# An antibody Fv against a DUF370 domain-containing protein

The binder covered a surface of short strands, loops and adjoining helix residues on a DUF370 domain-containing protein from Chloroflexota, where tryptophans lay among charged and polar groups. All structures and binding effects here were computed, not measured, and may be mistaken.

Target sequence: MDQLWLGYDGLTVRYADVAVILHYHPSLDARIIRAYGRVPTNVRTIVVTGEGVYLPSSWSIDHLRQRLRYWRGARA

Starting design: VH: EVQLVESGGGLVQPGGSLRLSCAASGFTSRFSARHWVRQAPGKGLEWVASILLYNGETYYADSVKGRFTISADTSKNTAYLQMNSLRAEDTAVYYCARADNYSGSGAALAYWGQGTLVTVSS VL: DIQMTQSPSSLSASVGDRVTITCRASQSIDNGLAWYQQKPGKAPKLLIYSASSLASGVPSRFSGSRSGTDFTLTISSLQPEDFATYYCQQWFEPKFTFGEGTKVEIK

Computed backbone of the complex, before any changes:
């Protein structure tokens, strides 16, 4: 299974499980804490899974969108 | 305070096997990984292998894939590197290392052990 | 695979000099770049993470910067204790490759 590394040690998500990619906003902190246990430093992007889990990422949203586009194209 | 202690290094013949251990202390978050990095005498650093503790996913450098196996026993807070079919070019100091997810270093390796020497020689 | 090209391989400089060391990634790695210092017989020590963030306990004369896929470690005023070998490492994705190292010698 292809795993997307989110920029924090040991934190990945399967590309197939990514539903939405959002800019970080403090209004999402409670959801991040529920998924990850805290809001980590340098969070820039939130990856939302098909099951509604909000995972933090230190990567830019454009970078994550580019990685997802590449993966989806490679599957075609 | 996080401490990492490698053990299991030694002298071994080509084709032999050796198992390294990395005992860790201190707090470990649910989303953590363990990394092995090696350094041949007089040479630079080479990443060897990683394991994600959350889901057990493993990653290997091409130079060791198929010969080395990284594993972890989270109940003992210990990672392992099983090294099979050893070659002379595997001679190196082997470090275990991890990030500091609590202080925000991302995946950068904030904590390193002292290293354990593996010598592969006939 | 992401290759990290580090330069120079070695340099000599005087105490007080401004020193720069560069790493180039073979593809975009965002800010997923760390810098390490290693002295003979010791494990590496983390200096900079996320391209430009100073690790705890590291003197402020060390700084990191990024321009696209080019990353720079700068020592603003070289001190005698800064002679060491410096490595970059990408953390964007496995395989977490290192640069080849830069040996800094003080004259």

Numbering is sequential along each chain. Binder residues are marked heavy-chain or light-chain.

## The rim and flanks of the site

In trial 1, given heavy-chain L52I with light-chain D30S and E93S, the variant was expected to bind far more weakly than the starting design. No reliable pose emerged. Heavy-chain L52 had rested against target W5, G10 and T12, while light-chain D30 and E93 had formed salt bridges with target R44 and R67, respectively. Removing those charges may have contributed.

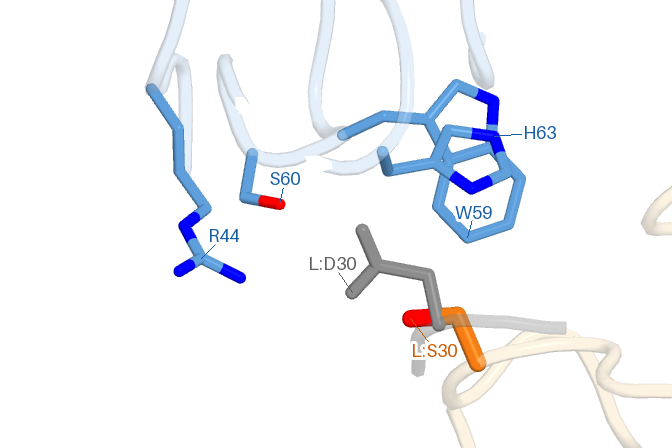
Light-chain D30S is shown with the old side chain gray, the new one orange, and target R44, W59, S60 and H63 blue. The close-ups each come from a single predicted structure, whose polar contacts are dashed; the discussion ignores those that don't recur across predictions.

Under trial 2's heavy-chain N101D with light-chain N31T and G32V, predicted binding was strongly disfavoured. Heavy-chain N101 had bonded to target R38 through its backbone, and both light-chain residues had only grazed target W59. The variant could not be placed confidently, leaving the cause unclear.

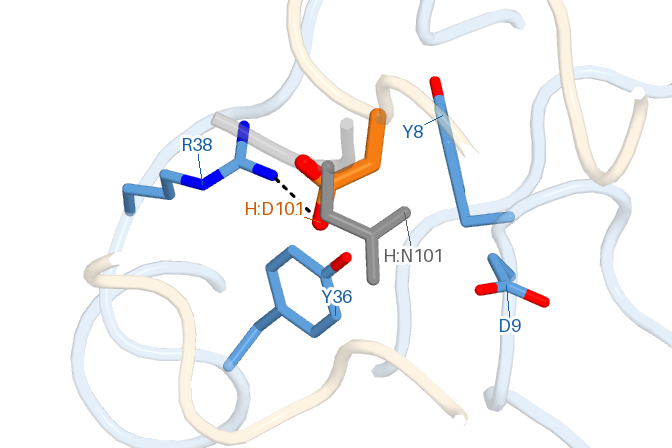
Heavy-chain N101D is shown with target Y8, D9, Y36 and R38.

The thing to know about heavy-chain S32E and L52R, in trial 3, was that they greatly weakened the modelled interaction. No dependable complex resulted. The new glutamate may have been repelled by nearby target D9, and the arginine brought length and charge where leucine had met target W5.

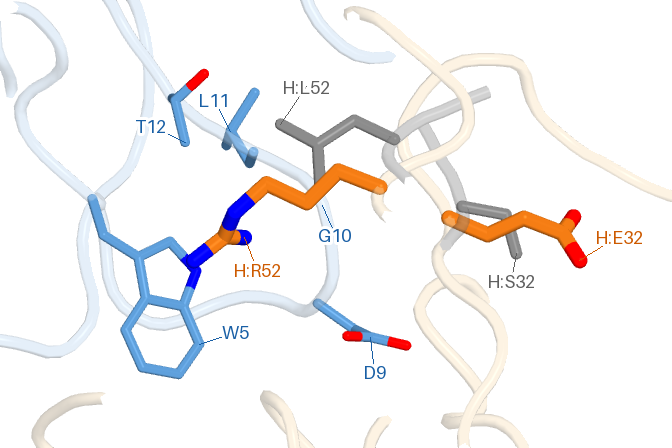
Heavy-chain L52R and S32E are shown with target W5, D9, G10 and T12.

## Around target W59 and Y36

For trial 4's variant, heavy-chain Y102R with light-chain N31I and W91Y, predicted binding strength grew. All three positions had made only glancing contact. Now light-chain I31 and Y91 packed against target W59, whose broad ring suits nonpolar neighbours, and the heavy-chain R102 backbone bonded to target R38. Heavy-chain Y54 and A107 gained hydrogen bonds to target T12 and G7. The swaps were carried forward together.

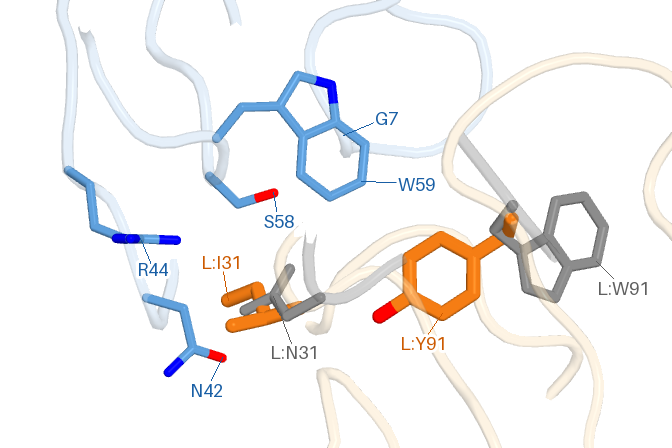
Light-chain N31I and W91Y are shown with target N42, R44, S58 and W59.

With heavy-chain N101P and light-chain I31H in trial 5, predicted binding weakened relative to the best design so far. Proline kept the backbone bond to target R38, and histidine stayed against target W59 while bonding to R44. However, hydrogen bonds to target T12 and N42 disappeared elsewhere, perhaps outweighing that gain.

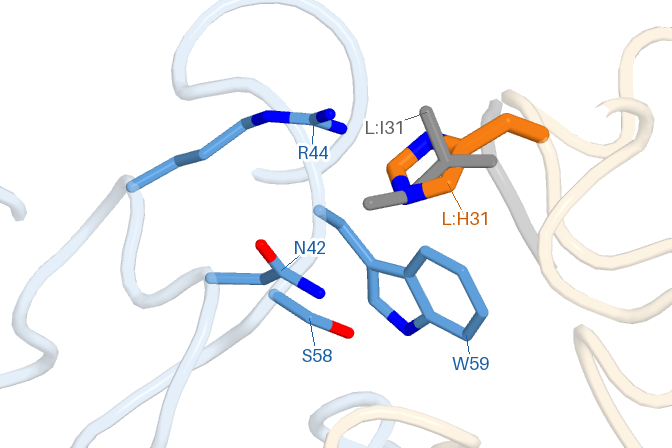
Light-chain I31H is shown with target N42, R44 and W59.

In trial 6, heavy-chain S29F and E57N were beneficial for computed binding, and both were kept. The serine in CDR-H1 had lacked a steady partner, whereas phenylalanine reached target Y36. That aromatic pairing plausibly offset the asparagine's fainter contact with target Q3 and the loss of heavy-chain Y54's bonds to target T12.

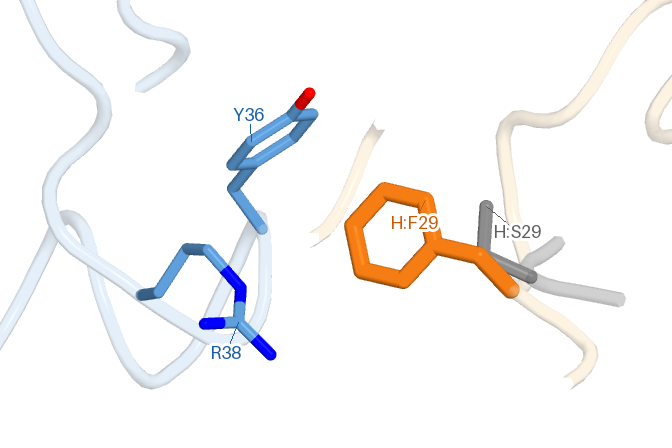
Heavy-chain S29F is shown with target Y36 and R38.

## CDR-L1 and its surroundings

Given heavy-chain L52Y with light-chain G32D and S50P, trial 7 was expected to fall far short of the best design so far. Its pose was unresolved. Proline lacks the hydroxyl with which light-chain S50 probably bonded to target N42, and the other swaps added bulk near target W5 and W59.

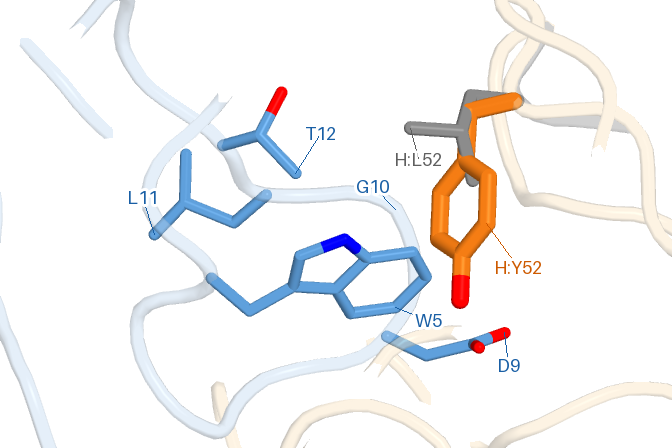
Heavy-chain L52Y, laid onto the earlier design's pose, is shown with target W5, G10 and T12.

Under light-chain I29N and D30T in trial 8, the modelled interaction was heavily disfavoured, with no trustworthy pose. The isoleucine had merely brushed target W59, but the aspartate had paired with target R44 and hydrogen-bonded to S60 and H63. Neutral, branched threonine may have been unable to sustain that network.

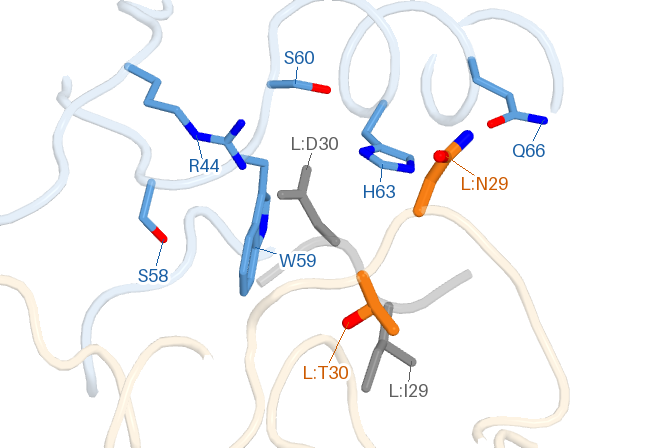
Light-chain D30T and I29N, laid onto the earlier design's pose, are shown with target R44, W59, S60 and H63.

Trial 9 combined heavy-chain F31Y and A99G with light-chain D30E, which strengthened the predicted interaction. Tyrosine retained the packing against target L11 and Y36 and added a hydrogen bond to the A35 backbone. Glycine replaced alanine's packing against target D9 with a backbone bond. Glutamate held target W59 and S60 but gave up H63 and the R44 salt bridge, so that bridge appeared dispensable here. All three swaps were kept, with none isolated as the cause.

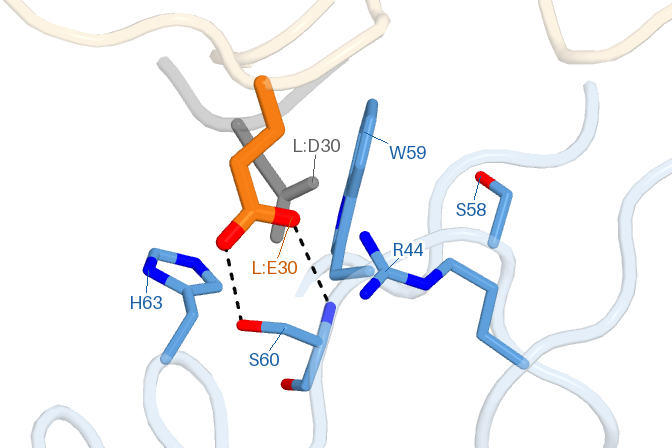
Light-chain D30E is shown with target R44, W59, S60 and H63.

## CDR-H2 and CDR-L3 around target W5

In trial 10, heavy-chain R30S and L52S with light-chain F92Y were very harmful to predicted binding. Heavy-chain S30 lost the bond to target A35, and heavy-chain S52 bonded to target G10 but left T12. Light-chain Y92 stayed on target W59, exchanged H63 for R67 and lost its backbone bond to W5. New contacts with target D9 apparently did not compensate.

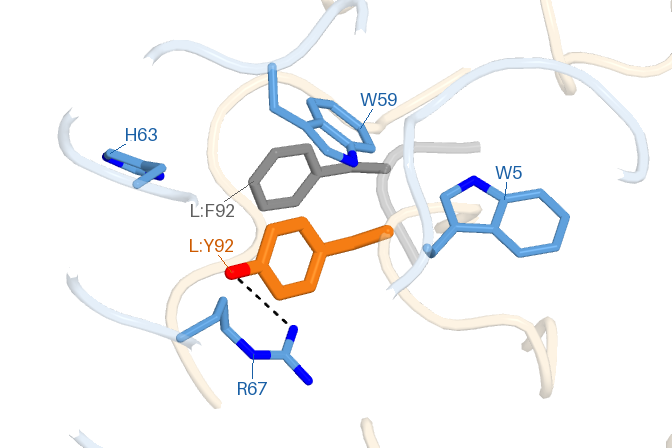
Light-chain F92Y is shown with target W5, W59, H63 and R67.

With heavy-chain L52I and light-chain F92L in trial 11, computed binding weakened. Isoleucine added contact with target W5, and leucine still met target W59 and H63. Yet light-chain positions 91 and 92 lost their backbone bonds to target W5, suggesting that phenylalanine had helped seat the loop.

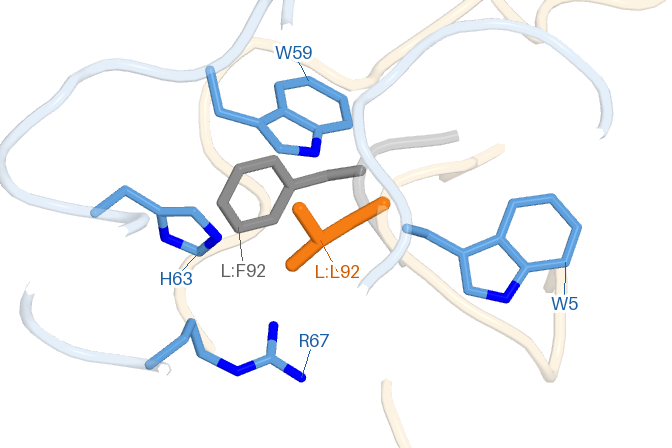
Light-chain F92L is shown with target W5, W59 and H63.

In trial 12, given heavy-chain L52Y and R102Q with light-chain P94Y, the variant was expected to trail the best design so far. Glutamine preserved the backbone bond to target R38. Heavy-chain Y52 gained packing against target W5 while light-chain Y94 largely lost it, a trade that did not clearly explain the decline.

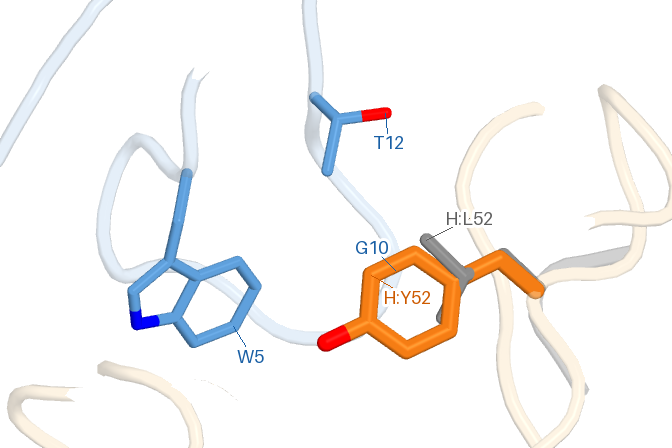
Heavy-chain L52Y is shown with target W5, G10 and T12.

Under light-chain F92I and F96P in trial 13, predicted binding was sharply disfavoured. Isoleucine kept target W59 and H63 but lost the backbone bond to W5, and proline gave up the packing against that same tryptophan. Removing both rings probably loosened CDR-L3's hold, and light-chain hydrogen bonds to target N42 also vanished.

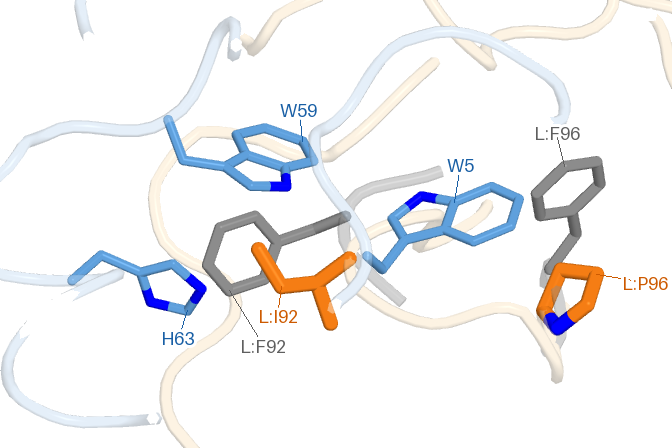
Light-chain F92I and F96P are shown with target W5, W59 and H63.

## CDR-H3 and the target loops

Trial 14's heavy-chain F29Y, L52S and A107R greatly weakened the modelled interaction and left no credible pose. The phenylalanine had met target Y36, and the leucine G10 and T12. The alanine had nestled among target W5, Y8 and D9 while bonding to the G7 backbone, a space probably too tight for arginine.

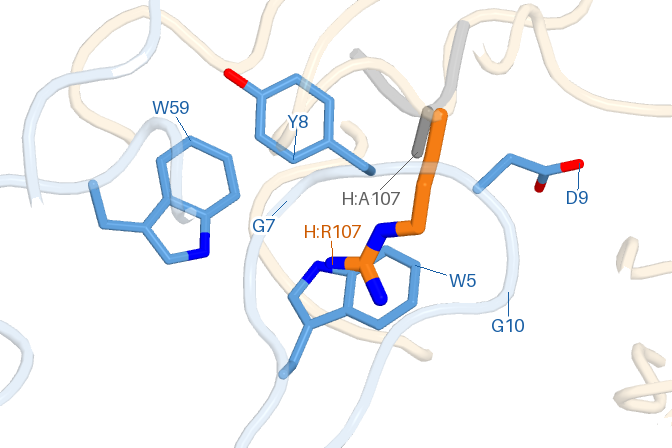
Heavy-chain A107R, laid onto the earlier design's pose, is shown with target W5, G7, Y8 and D9.

For heavy-chain L52N and R98H in trial 15, predicted binding strength persisted at about the same level, and neither swap was kept. Asparagine traded packing against target T12 for a bond to the G10 backbone, so leucine seemed replaceable. Histidine, like the arginine before it, only skimmed target D9.

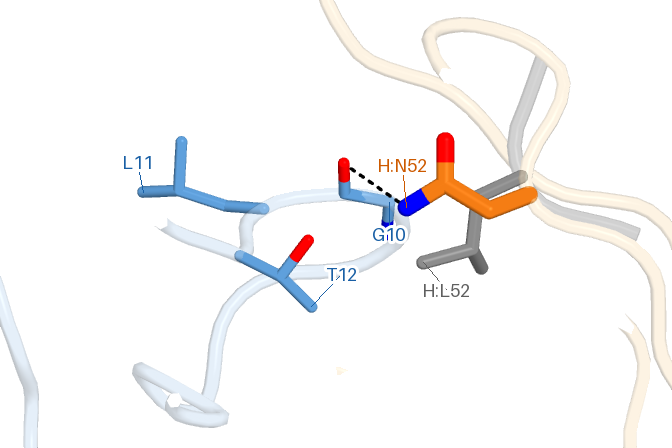
Heavy-chain L52N is shown with target G10, L11 and T12.

With heavy-chain R98K, S103G and G104R in trial 16, computed binding held roughly steady, and the swaps were not adopted. Lysine remained marginal to target D9. Backbone bonding at heavy-chain position 103 moved from target R38 to Y36 and T41. Heavy-chain R104 lost the bond to target T41 and lay against R38, where like charges may have cancelled the benefit of packing.

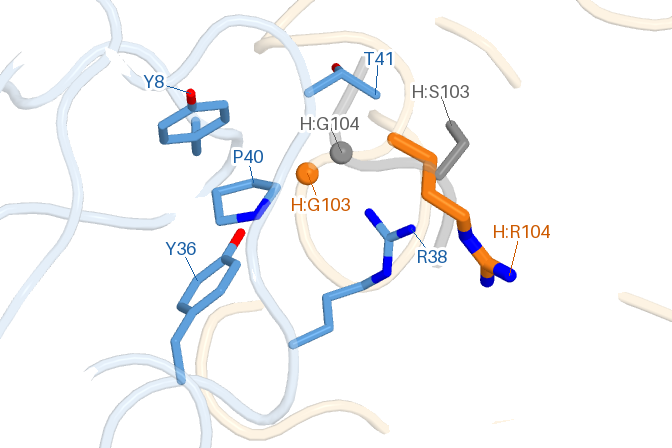
Heavy-chain S103G and G104R are shown with target Y36, R38 and T41, the old binder laid onto the new pose.

## The whole interface

The best design overall came from trial 9 and was predicted to bind far better than the start, with a confidently modelled interface. It carried heavy-chain S29F, F31Y, E57N, A99G and Y102R, and light-chain D30E, N31I and W91Y.

Final design: VH: EVQLVESGGGLVQPGGSLRLSCAASGFTFRYSARHWVRQAPGKGLEWVASILLYNGNTYYADSVKGRFTISADTSKNTAYLQMNSLRAEDTAVYYCARGDNRSGSGAALAYWGQGTLVTVSS VL: DIQMTQSPSSLSASVGDRVTITCRASQSIEIGLAWYQQKPGKAPKLLIYSASSLASGVPSRFSGSRSGTDFTLTISSLQPEDFATYYCQQYFEPKFTFGEGTKVEIK

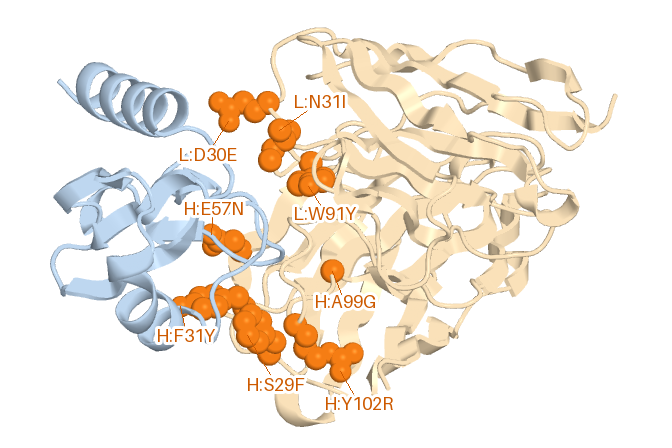
The final complex is shown with the target pale blue, the binder pale orange, and side chains that differ from the start as orange spheres.

Because swaps always came in groups, single-position preferences remained inferences. The predictions favoured aromatic rings at heavy-chain 29 and 31 against target Y36, and light-chain Y91, F92 and F96 around target W5 and W59. They favoured small residues at heavy-chain 99 and 107, letting the CDR-H3 backbone bond to the target G7–D9 loop, with heavy-chain H35 also holding target D9. An acidic residue suited light-chain 30 beside target S60, and isoleucine suited light-chain 31. Heavy-chain 52 accepted leucine or asparagine against target G10.

The changes to avoid, by these predictions, were stripping the rings from CDR-L3, placing a small neutral residue at light-chain 30, and crowding heavy-chain 52 or 107 with a large side chain.